# Side-chain preferences of a nanobody on a helical face of a putative dehydrogenase

The target is a putative dehydrogenase from Thermoprotei, and the binder is a nanobody. The site poses a mixed chemical problem. One target helix offers a greasy strip (Ala76, Ala78, Ile79, Met80, Ile82) edged by charged and polar residues: Asp75 at one end, Arg83 and Ser86 at the other. Beside it lie Tyr34, Tyr57 and Asp58. A binder must cover the strip while satisfying the charges and hydroxyls around it.

Structures and binding effects here, however plausible, are computed predictions, not measurements. Each round introduces one or more mutations into the running best, which changes only when a variant is predicted to improve on it. Residues are numbered sequentially along each chain, so binder numbers do not follow an antibody scheme.

Target sequence: MRIAVVGSRGFGTVHLAAMSRLRDEGLDIEYYTYSSSEQEARSLAERFGAAGYFTSYDEVLSSRVDAVDLVVSHDAHAIMAIRAFSAGKHVILEKPMTRTLEEAQAIVEAAERSASGS

Starting nanobody: QVQLQESGGGLVQPGGSLRLSCAASGSISGIEAMGWYRQAPGKQRELVAAILSNGRIYYADSVKGRFTISRDNAKNTVYLQMNSLKPEDTAVYYCTAHWSPDERLYWGQGTQVTVSS

Predicted starting complex, target first:
């Protein structure tokens, strides 16, 4: 499962830390960072051991990632989620930072199934 | 910078129709989606309809079959045709534009739609 964490500050780093912990606990994920600032995106990727980074949301949506974790404002979330669905991407709807490995795997599998939904 | 100018709100009886318009100006080449949100008193703002730059359209379940979003690319204007209006459609309607380069959501000033018997 390839996941882009879209959120450069605040709760975005909490989500990246959770992704790193779940990978270390055995979840089969590759996660990527995002920021419109390349320096920031790269720094986040190095800091959290991400597989790579993106500098635009269009790059994320045209890439091989399977899902996006949208750590954005409530209002922006809806439109960005619709753009992700239109590009055939899943949107992660639950916070992974508090999940057990088994529950996190179920969330990932559900995200793979939801790509066909609106 | 993107500027949005809304028009077309008003008072209408249940079952009536209204058409909202929103003209975009400024740095419009970066707009990847335009749409309409609404906020009723005491409720959270909700996305009602959106049209993406690739032409794909979204509707909230509560308005499907009654509302139609469309776009005139030559005028950089989106429209929301609202038919079979119900009292629960009463809200301030906000035009929005999602600007891709910084992922910013731009907002109009809002236009009141009131559906009252």
């Amino acid at each position: 499962m390839r996941i882009a964490v879209v959120g450069s500050r605040g709760f975005g780093t909490v989500h990246l830390a959770a992704m790193s912990r779940l990978r270390d606990e055995g979840l089969d994920i590759e996660y990527y960072t995002y920021s419109s600032s390349e320096q920031e995106a790269r720094s986040l990727a190095e800091r959290f051991g991400a597989a790579g980074y993106f500098t635009s949301y269009d790059e994320v949506l045209s890439s091989r990632v399977d899902a996006v974790d949208l750590v954005v404002s409530h209002d922006a979330h809806a439109i960005m989620a619709i753009r992700a669905f239109s590009a055939g991407k899943h949107v992660i709807l639950e916070k992974p930072m508090t999940r057990t490995l088994e529950e996190a795997q179920a969330i990932v599998e559900a995200a793979e199934r939801s790509a066909s939904g609106s | 910078q993107v500027q949005l100018q809304e028009s077309g709100g008003g008072l209408v009886q249940p079952g009536g129709s209204l058409r909202l318009s929103c003209a975009a100006s400024g740095s419009i080449s970066g707009i990847e989606a335009m749409g309409w949100y609404r906020q009723a008193p005491g409720k959270q703002r909700e996305l009602v309809a959106a049209i993406l730059s690739n032409g794909r359209i979204y509707y909230a379940d509560s308005v499907k079959g009654r509302f139609t979003i469309s776009r005139d690319n030559a005028k950089n204007t989106v429209y929301l045709q609202m038919n079979s209006l119900k009292p629960e459609d009463t809200a301030v309607y906000y035009c929005t534009a999602h600007w891709s380069p910084d992922e910013r959501l731009y907002w109009g000033q809002g236009t009141q739609v009131t559906v009252s018997s």

In the starting model, binder framework residues Tyr37, Arg45, Leu47 and Trp107 cover the Asp75 end of the helix, with Arg45 forming a salt bridge to Asp75. CDR2 reaches towards Ile82, Arg83 and Ser86. CDR3 lies across the middle, where His98 and Glu103 make the most contacts. Binder Glu32, in CDR1, packs against target Arg83 but also sits near Asp58, which carries the same charge.

## 1. L105Y

Leu105 sits late in CDR3 and packs against target Asp75. The mutation replaces a compact, greasy side chain with a larger aromatic one carrying a hydroxyl.

L105Y is predicted to bind worse than the starting design, which remains the running best. The model finds no placement for the variant that can be trusted, so Tyr105 has no contacts to interpret. The extra bulk is a possible cause.

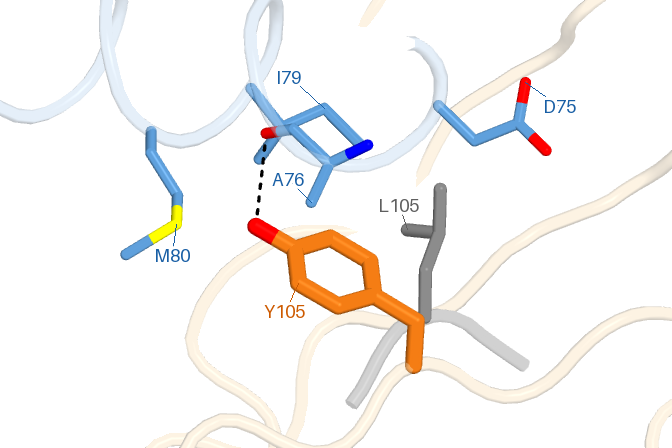
Close-up of L105Y, with the old side chain in gray, the new one in orange and target residues Asp75, Ala76, Ile79 and Met80 in blue. These views use one predicted model apiece and draw its polar contacts as dashes; the text follows the consensus of the predictions, so the two can differ.

## 2. E32Q/R56A/L105K

Three binder loops change together. Glu32 (CDR1) packs on target Arg83 while lying close to the like-charged Asp58. Arg56 (CDR2) packs on Ser86 and hydrogen-bonds to its backbone. Leu105 (CDR3) packs on Asp75. The mutations neutralize an acid, trim a long basic side chain to a methyl group, and put a positive charge near Asp75.

The combination is inferior by the score, and the running best stays unchanged. None of the three new side chains has a reliably modelled position. Lysine might have been expected to pair with Asp75, and glutamine to ease the repulsion from Asp58, but any such gains do not rescue the whole. The round cannot say which change does the damage.

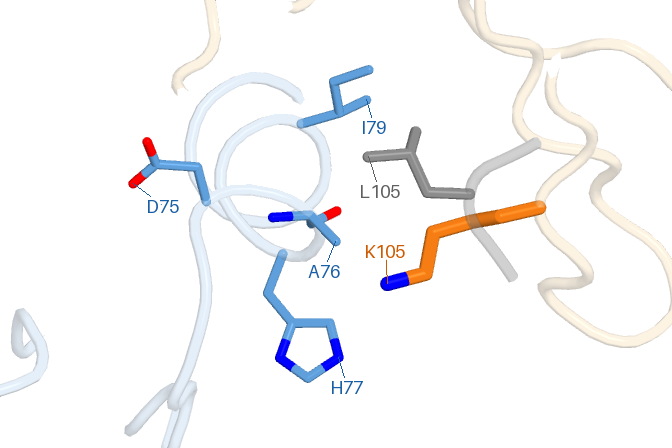
Close-up of L105K from this round, with target residues Asp75, Ala76, His77 and Ile79.

## 3. N54L

Asn54, in CDR2, hydrogen-bonds to target Ser86 near the end of the helix. Leucine is similar in size but has no polar group to offer.

This mutation is predicted to weaken binding, so Asn54 is kept. The model gives no dependable pose from which to read Leu54's surroundings. A plausible reason is that a greasy side chain suits the polar neighbourhood of Ser86 poorly.

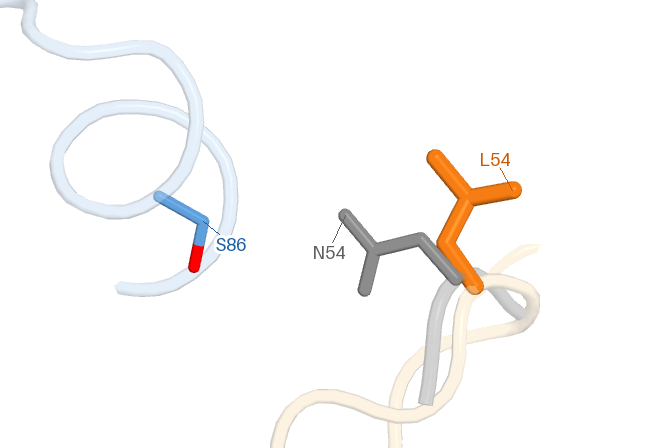
Close-up of N54L, with target residue Ser86.

## 4. N54R

The same asparagine, with its hydrogen bond to Ser86, is now replaced by arginine, which is much longer and positively charged but still polar.

N54R is predicted to be harmless: it ranks about level with the running best, which is not replaced. Arg54 makes no lasting contact with the target, so the hydrogen bond to Ser86 is gone. Elsewhere, binder Gln44 now packs on target His74. Losing the Ser86 bond therefore need not be costly in itself, and a polar side chain that can stay in water is probably tolerated here.

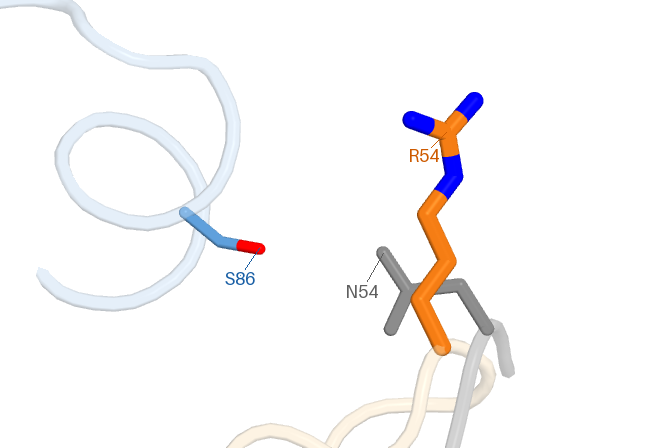
Close-up of N54R, with target residue Ser86.

## 5. Y58R

Tyr58, at the end of CDR2, lays its ring against target Ile82. Arginine gives up the aromatic ring and adds a charge, but it has a long, partly greasy stem.

By the score the two are practically equal, and the running best keeps Tyr58. Arg58 still packs on Ile82, and binder Tyr37 gains packing on target Asp75. The hydrocarbon part of arginine probably stands in for the ring.

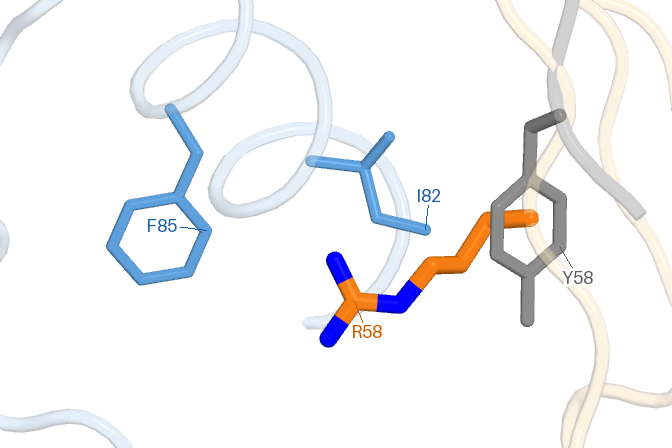
Close-up of Y58R, with target residues Ile82 and Phe85.

## 6. H98D

His98 is a central CDR3 residue. It packs on Ile79, Met80 and Arg83 of the target and also hydrogen-bonds to Arg83. Aspartate is smaller and acidic, so it could in principle attract Arg83, but it has no ring to cover the greasy residues.

H98D is expected to hurt binding badly, and His98 stays. The variant's interface is not modelled with any confidence. The likely inference is that attraction to Arg83 cannot make up for the lost ring over Ile79 and Met80.

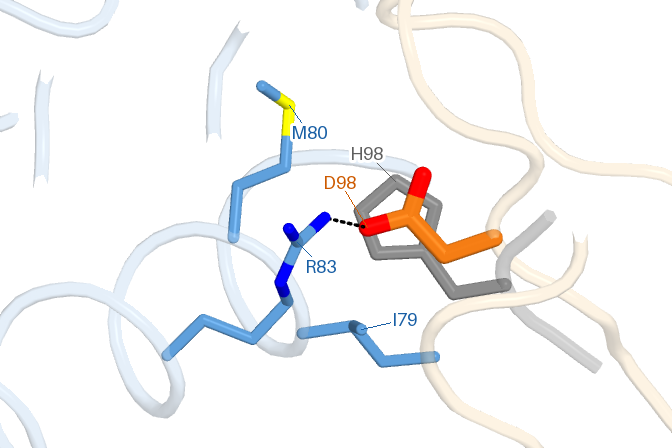
Close-up of H98D, with target residues Ile79, Met80 and Arg83.

## 7. L52S

Leu52, in CDR2, packs against target Arg83, where it can cover the greasy part of the arginine side chain. Serine is much smaller and polar.

The serine variant is predicted to bind worse, and the running best is again retained. No credible pose emerges for it. Lost hydrophobic bulk is the simplest explanation.

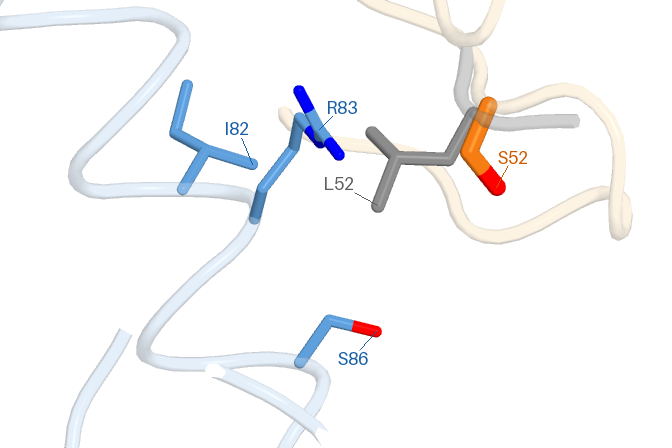
Close-up of L52S, the variant laid onto the earlier design's pose, with target residues Ile82, Arg83 and Ser86.

## 8. Y58I

Position 58 returns, with Tyr58 still packing on target Ile82. Isoleucine is fully hydrophobic, which seems to match Ile82, but it is shorter than tyrosine and has no ring.

Y58I is predicted to be harmful, and Tyr58 remains in place. The model does not settle on a convincing arrangement for Ile58. Set beside arginine, which holds the contact in round 5, this suggests that reach matters more here than greasiness alone.

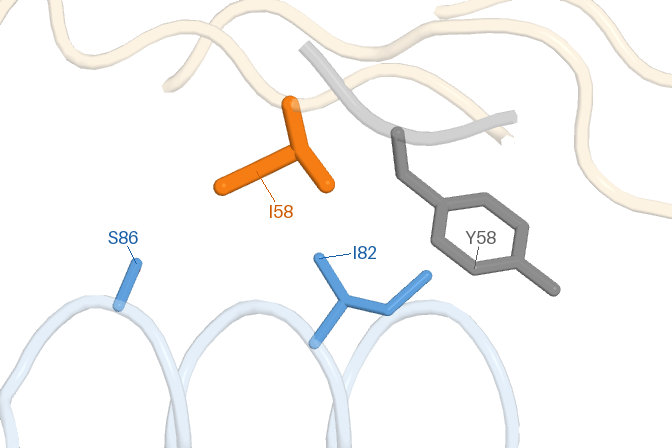
Close-up of Y58I, with target residues Ile82 and Ser86.

## 9. N54D

Asn54 still hydrogen-bonds to target Ser86. Aspartate has nearly the same shape and can also hydrogen-bond to a hydroxyl, so the main difference is a negative charge.

Even this small change is predicted to weaken binding, and it is not adopted. Asp54 has no trustworthy modelled contacts. Since shape barely changes, the added negative charge is the likeliest culprit, though the contacts cannot confirm it.

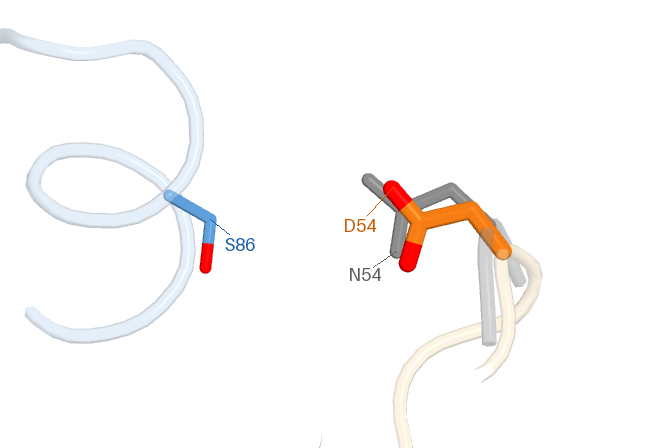
Close-up of N54D, with target residue Ser86.

## 10. E103D

Glu103, in CDR3, is busy: it forms a salt bridge with target Arg83, packs on Tyr57 and Met80, and hydrogen-bonds to the backbone of Tyr57. Aspartate keeps the acid but is one carbon shorter, which puts the long reach to Arg83 at risk.

E103D is predicted to bind far better, and it becomes the running best. Asp103 gives up the salt bridge and the Met80 contact. It now hydrogen-bonds to Tyr34, packs on Tyr34 and Tyr57, and keeps its hydrogen bond to the Tyr57 backbone. The shorter acid apparently fits better beside the two tyrosines, and that seems to outweigh the lost ion pair.

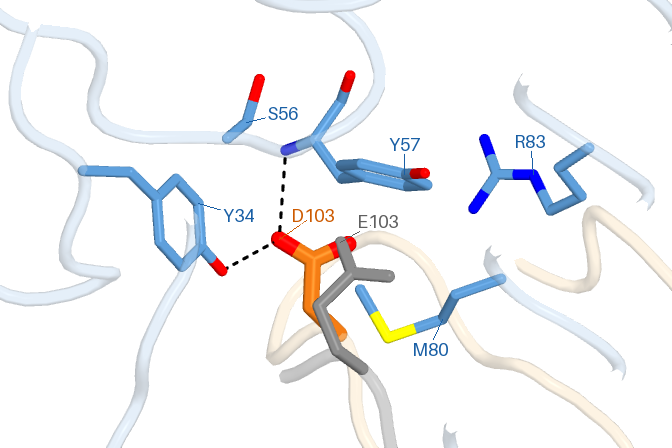
Close-up of E103D, with target residues Tyr34, Ser56, Tyr57, Met80 and Arg83.

## 11. R56K

In the new running best, CDR2 residue Arg56 packs on target Ser86, without the backbone hydrogen bond seen at the start. Lysine preserves the positive charge and most of the length.

The swap makes no real difference by the score, so Arg56 is retained. Lys56 packs on Ser86 just as arginine does, as expected for such similar side chains.

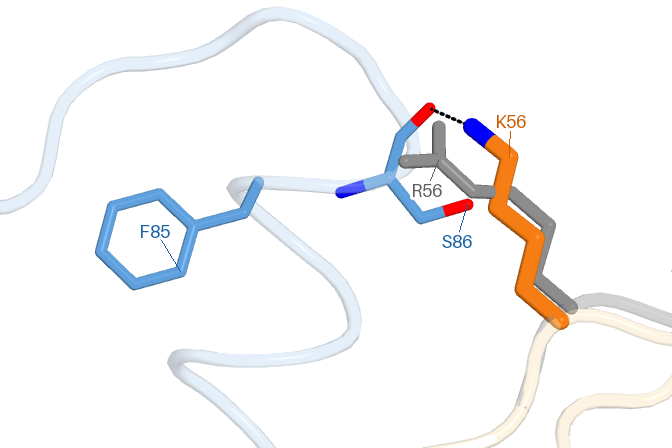
Close-up of R56K, with target residues Phe85 and Ser86.

## 12. I57T/S100G/P101K

One CDR2 and two CDR3 mutations come together. Ile57 has no lasting target contact, Ser100 only grazes Asp58, and Pro101 makes no steady contact. Glycine adds backbone freedom, while replacing proline removes a rigid ring and restores a backbone NH.

The set is predicted to strengthen binding, and all three mutations are carried forward with E103D. Thr57 still touches nothing steadily. The backbone of Gly100 hydrogen-bonds to Arg83, and that of Lys101 bonds to Tyr34 and to the Tyr57 backbone. Asp103 loses its hydrogen bonds to Tyr34 and the Tyr57 backbone and its packing on Tyr57, but gains packing on Val72 and Met80. A more adaptable CDR3 backbone may explain the gain, though the credit cannot be divided among the three.

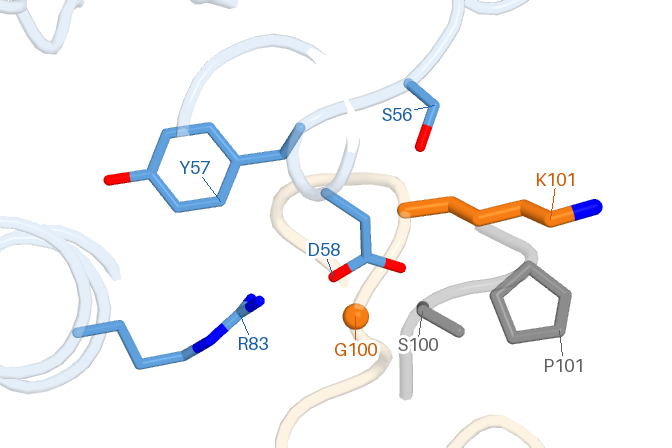
Close-up of P101K and S100G, the old binder laid onto the new pose, with target residues Ser56, Tyr57, Asp58 and Arg83.

## 13. L52H

Leu52 now packs on both Ile82 and Arg83 of the target. Histidine is of moderate size but more polar, and it can carry a positive charge.

L52H is far inferior by the score, and Leu52 is kept. No reliable pose supports the new side chain. Like serine in round 7, histidine gives up the purely greasy surface that this spot appears to need.

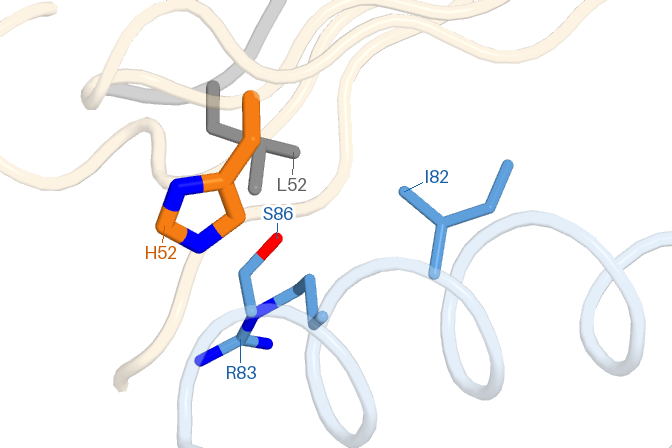
Close-up of L52H, with target residues Ile82, Arg83 and Ser86.

## 14. R56T

By this point Arg56 makes only slight contact with target Ser86. Threonine removes both the charge and most of the length.

R56T is predicted to be harmless, with no gain that would displace the running best. Thr56 brushes Ser86 as lightly as arginine did. With so little contact to lose, the neutral result is unsurprising.

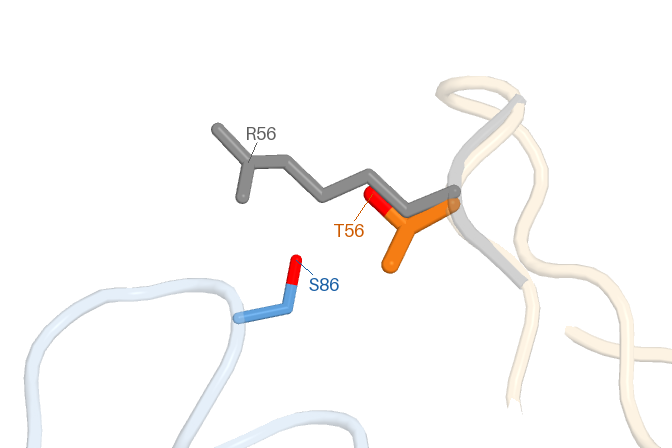
Close-up of R56T, with target residue Ser86.

## 15. R56F/H98Q/L105K

Three binder positions change at once. Arg56 grazes Ser86. His98 packs on Ile79, Met80 and Arg83 and hydrogen-bonds to Arg83. Leu105 packs on Asp75 and Ala76. Their replacements are a large aromatic, a polar side chain without a ring, and a positively charged chain.

Together they are expected to hurt severely, and none is carried forward. The interface cannot be modelled confidently. The loss of the His98 ring may contribute, in line with H98D, but the three effects cannot be separated.

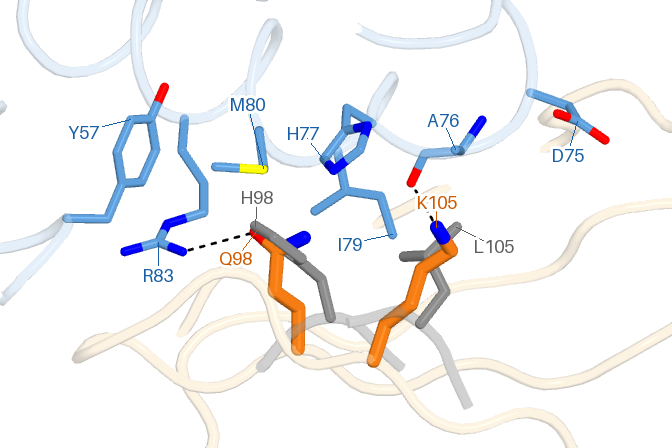
Close-up of H98Q and L105K, with target residues Tyr57, Asp75, Ala76, His77, Ile79, Met80 and Arg83.

## 16. W99Y

Trp99, in CDR3, only skims target Arg83. Tyrosine remains aromatic but is smaller and has a hydroxyl.

W99Y is predicted to be helpful and joins the running best. Tyr99 itself has no steady target contact, and the changes lie elsewhere in the binder. Tyr37 gains packing on Ile79, His98 on Tyr57, and Lys101 on Ser56. In exchange, Ala33 loses packing on Ile79, Leu47 loses Ile82, and Arg45 loses a backbone hydrogen bond to His74. This mixed exchange does not clearly explain the improvement.

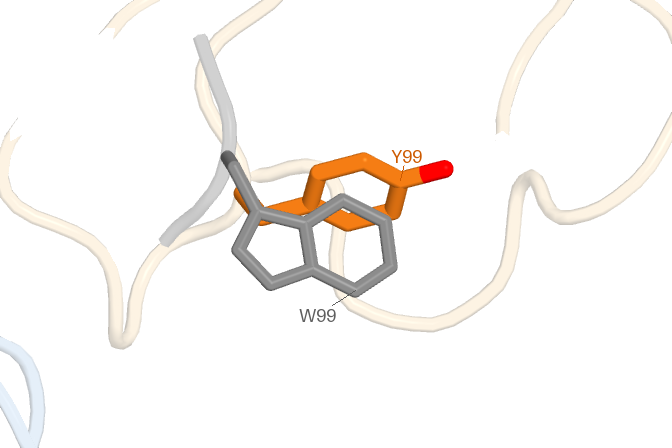
Close-up of W99Y, where no target residue is close enough to be drawn.

## 17. D102L

Asp102, in CDR3, lies at the margin of the interface, lightly touching Tyr34, Tyr57 and Met80. Leucine swaps its charge for a greasy side chain.

The score barely separates the two versions, and Asp102 stays. Leu102 makes the same faint contacts and adds another with Ser36. Neither the charge nor the added greasiness appears to count for much here.

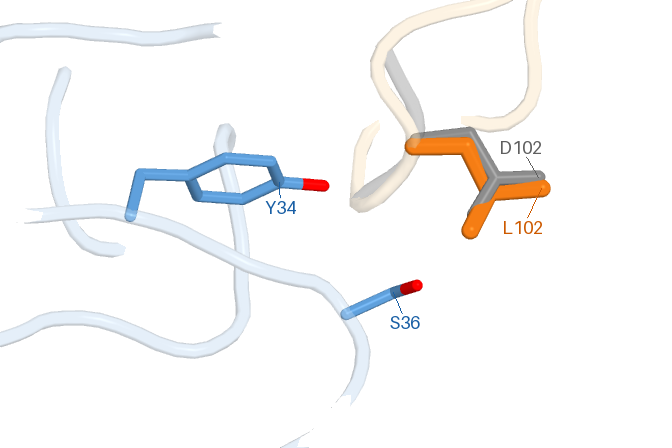
Close-up of D102L, with target residues Tyr34 and Ser36.

## 18. R104E

Arg104, also in CDR3, has only a faint contact with target Ala76. Glutamate reverses its charge.

R104E is predicted to bind about as well as the running best, so it is not adopted. Glu104 forms a salt bridge with target Arg9, while His98 loses its hydrogen bond to Arg83. A gain and a loss of this kind may offset each other.

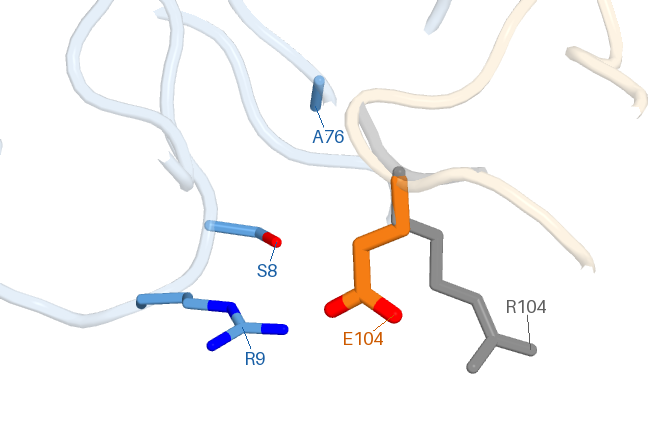
Close-up of R104E, with target residues Ser8, Arg9 and Ala76.

## The final design

The overall best is the round 16 design, which carries I57T, W99Y, S100G, P101K and E103D. It is predicted to bind far better than the starting nanobody, and its modelled interface is confident.

Final nanobody: QVQLQESGGGLVQPGGSLRLSCAASGSISGIEAMGWYRQAPGKQRELVAAILSNGRTYYADSVKGRFTISRDNAKNTVYLQMNSLKPEDTAVYYCTAHYGKDDRLYWGQGTQVTVSS

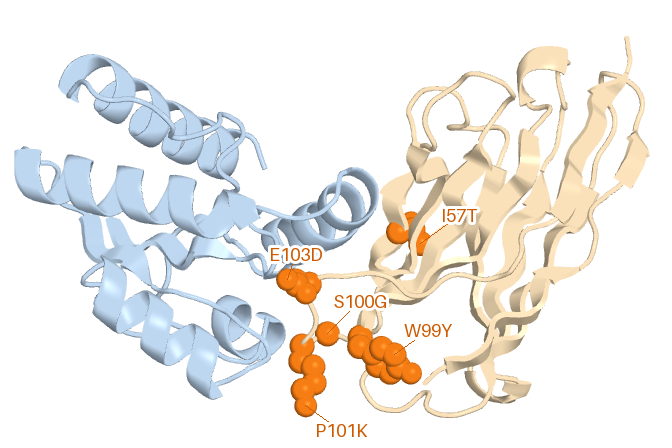
The whole final complex, with the target in pale blue, the binder in pale orange and the side chains that differ from the start as orange spheres.

## What this target wants from a binder

The predictions favor a greasy and aromatic core over the helix, with carefully sized polar groups around it. Binder position 98 is central. Histidine covers Ile79, Met80 and Arg83; aspartate is strongly disfavored, and glutamine appears only in a failed combination. Position 52 calls for a hydrophobic side chain such as leucine against Ile82 and Arg83, since serine and histidine both fare worse. Position 58 needs reach across Ile82, which tyrosine and arginine provide and isoleucine does not.

At position 103 the predictions prefer aspartate to glutamate beside Tyr34 and Tyr57, even at the cost of a salt bridge with Arg83. Next to it, glycine at 100 and lysine at 101 bring backbone hydrogen bonds, although their benefit was seen only together with I57T. Tyrosine is favored over tryptophan at 99, for reasons the contacts leave open.

Near Ser86, position 54 accepts asparagine or arginine but not leucine or aspartate, so greasy and negatively charged side chains are best avoided. Position 56 is forgiving, with arginine, lysine and threonine scoring alike. Positions 102 and 104 also tolerate marked changes. Leucine remains the safest choice at 105: tyrosine is disfavored, and lysine was tried only within failed combinations.

Finally, Tyr37, Arg45, Leu47 and Trp107 hold the Asp75 end of the helix in the final model. They were never varied, so keeping them is a cautious reading of their contacts rather than a tested lesson.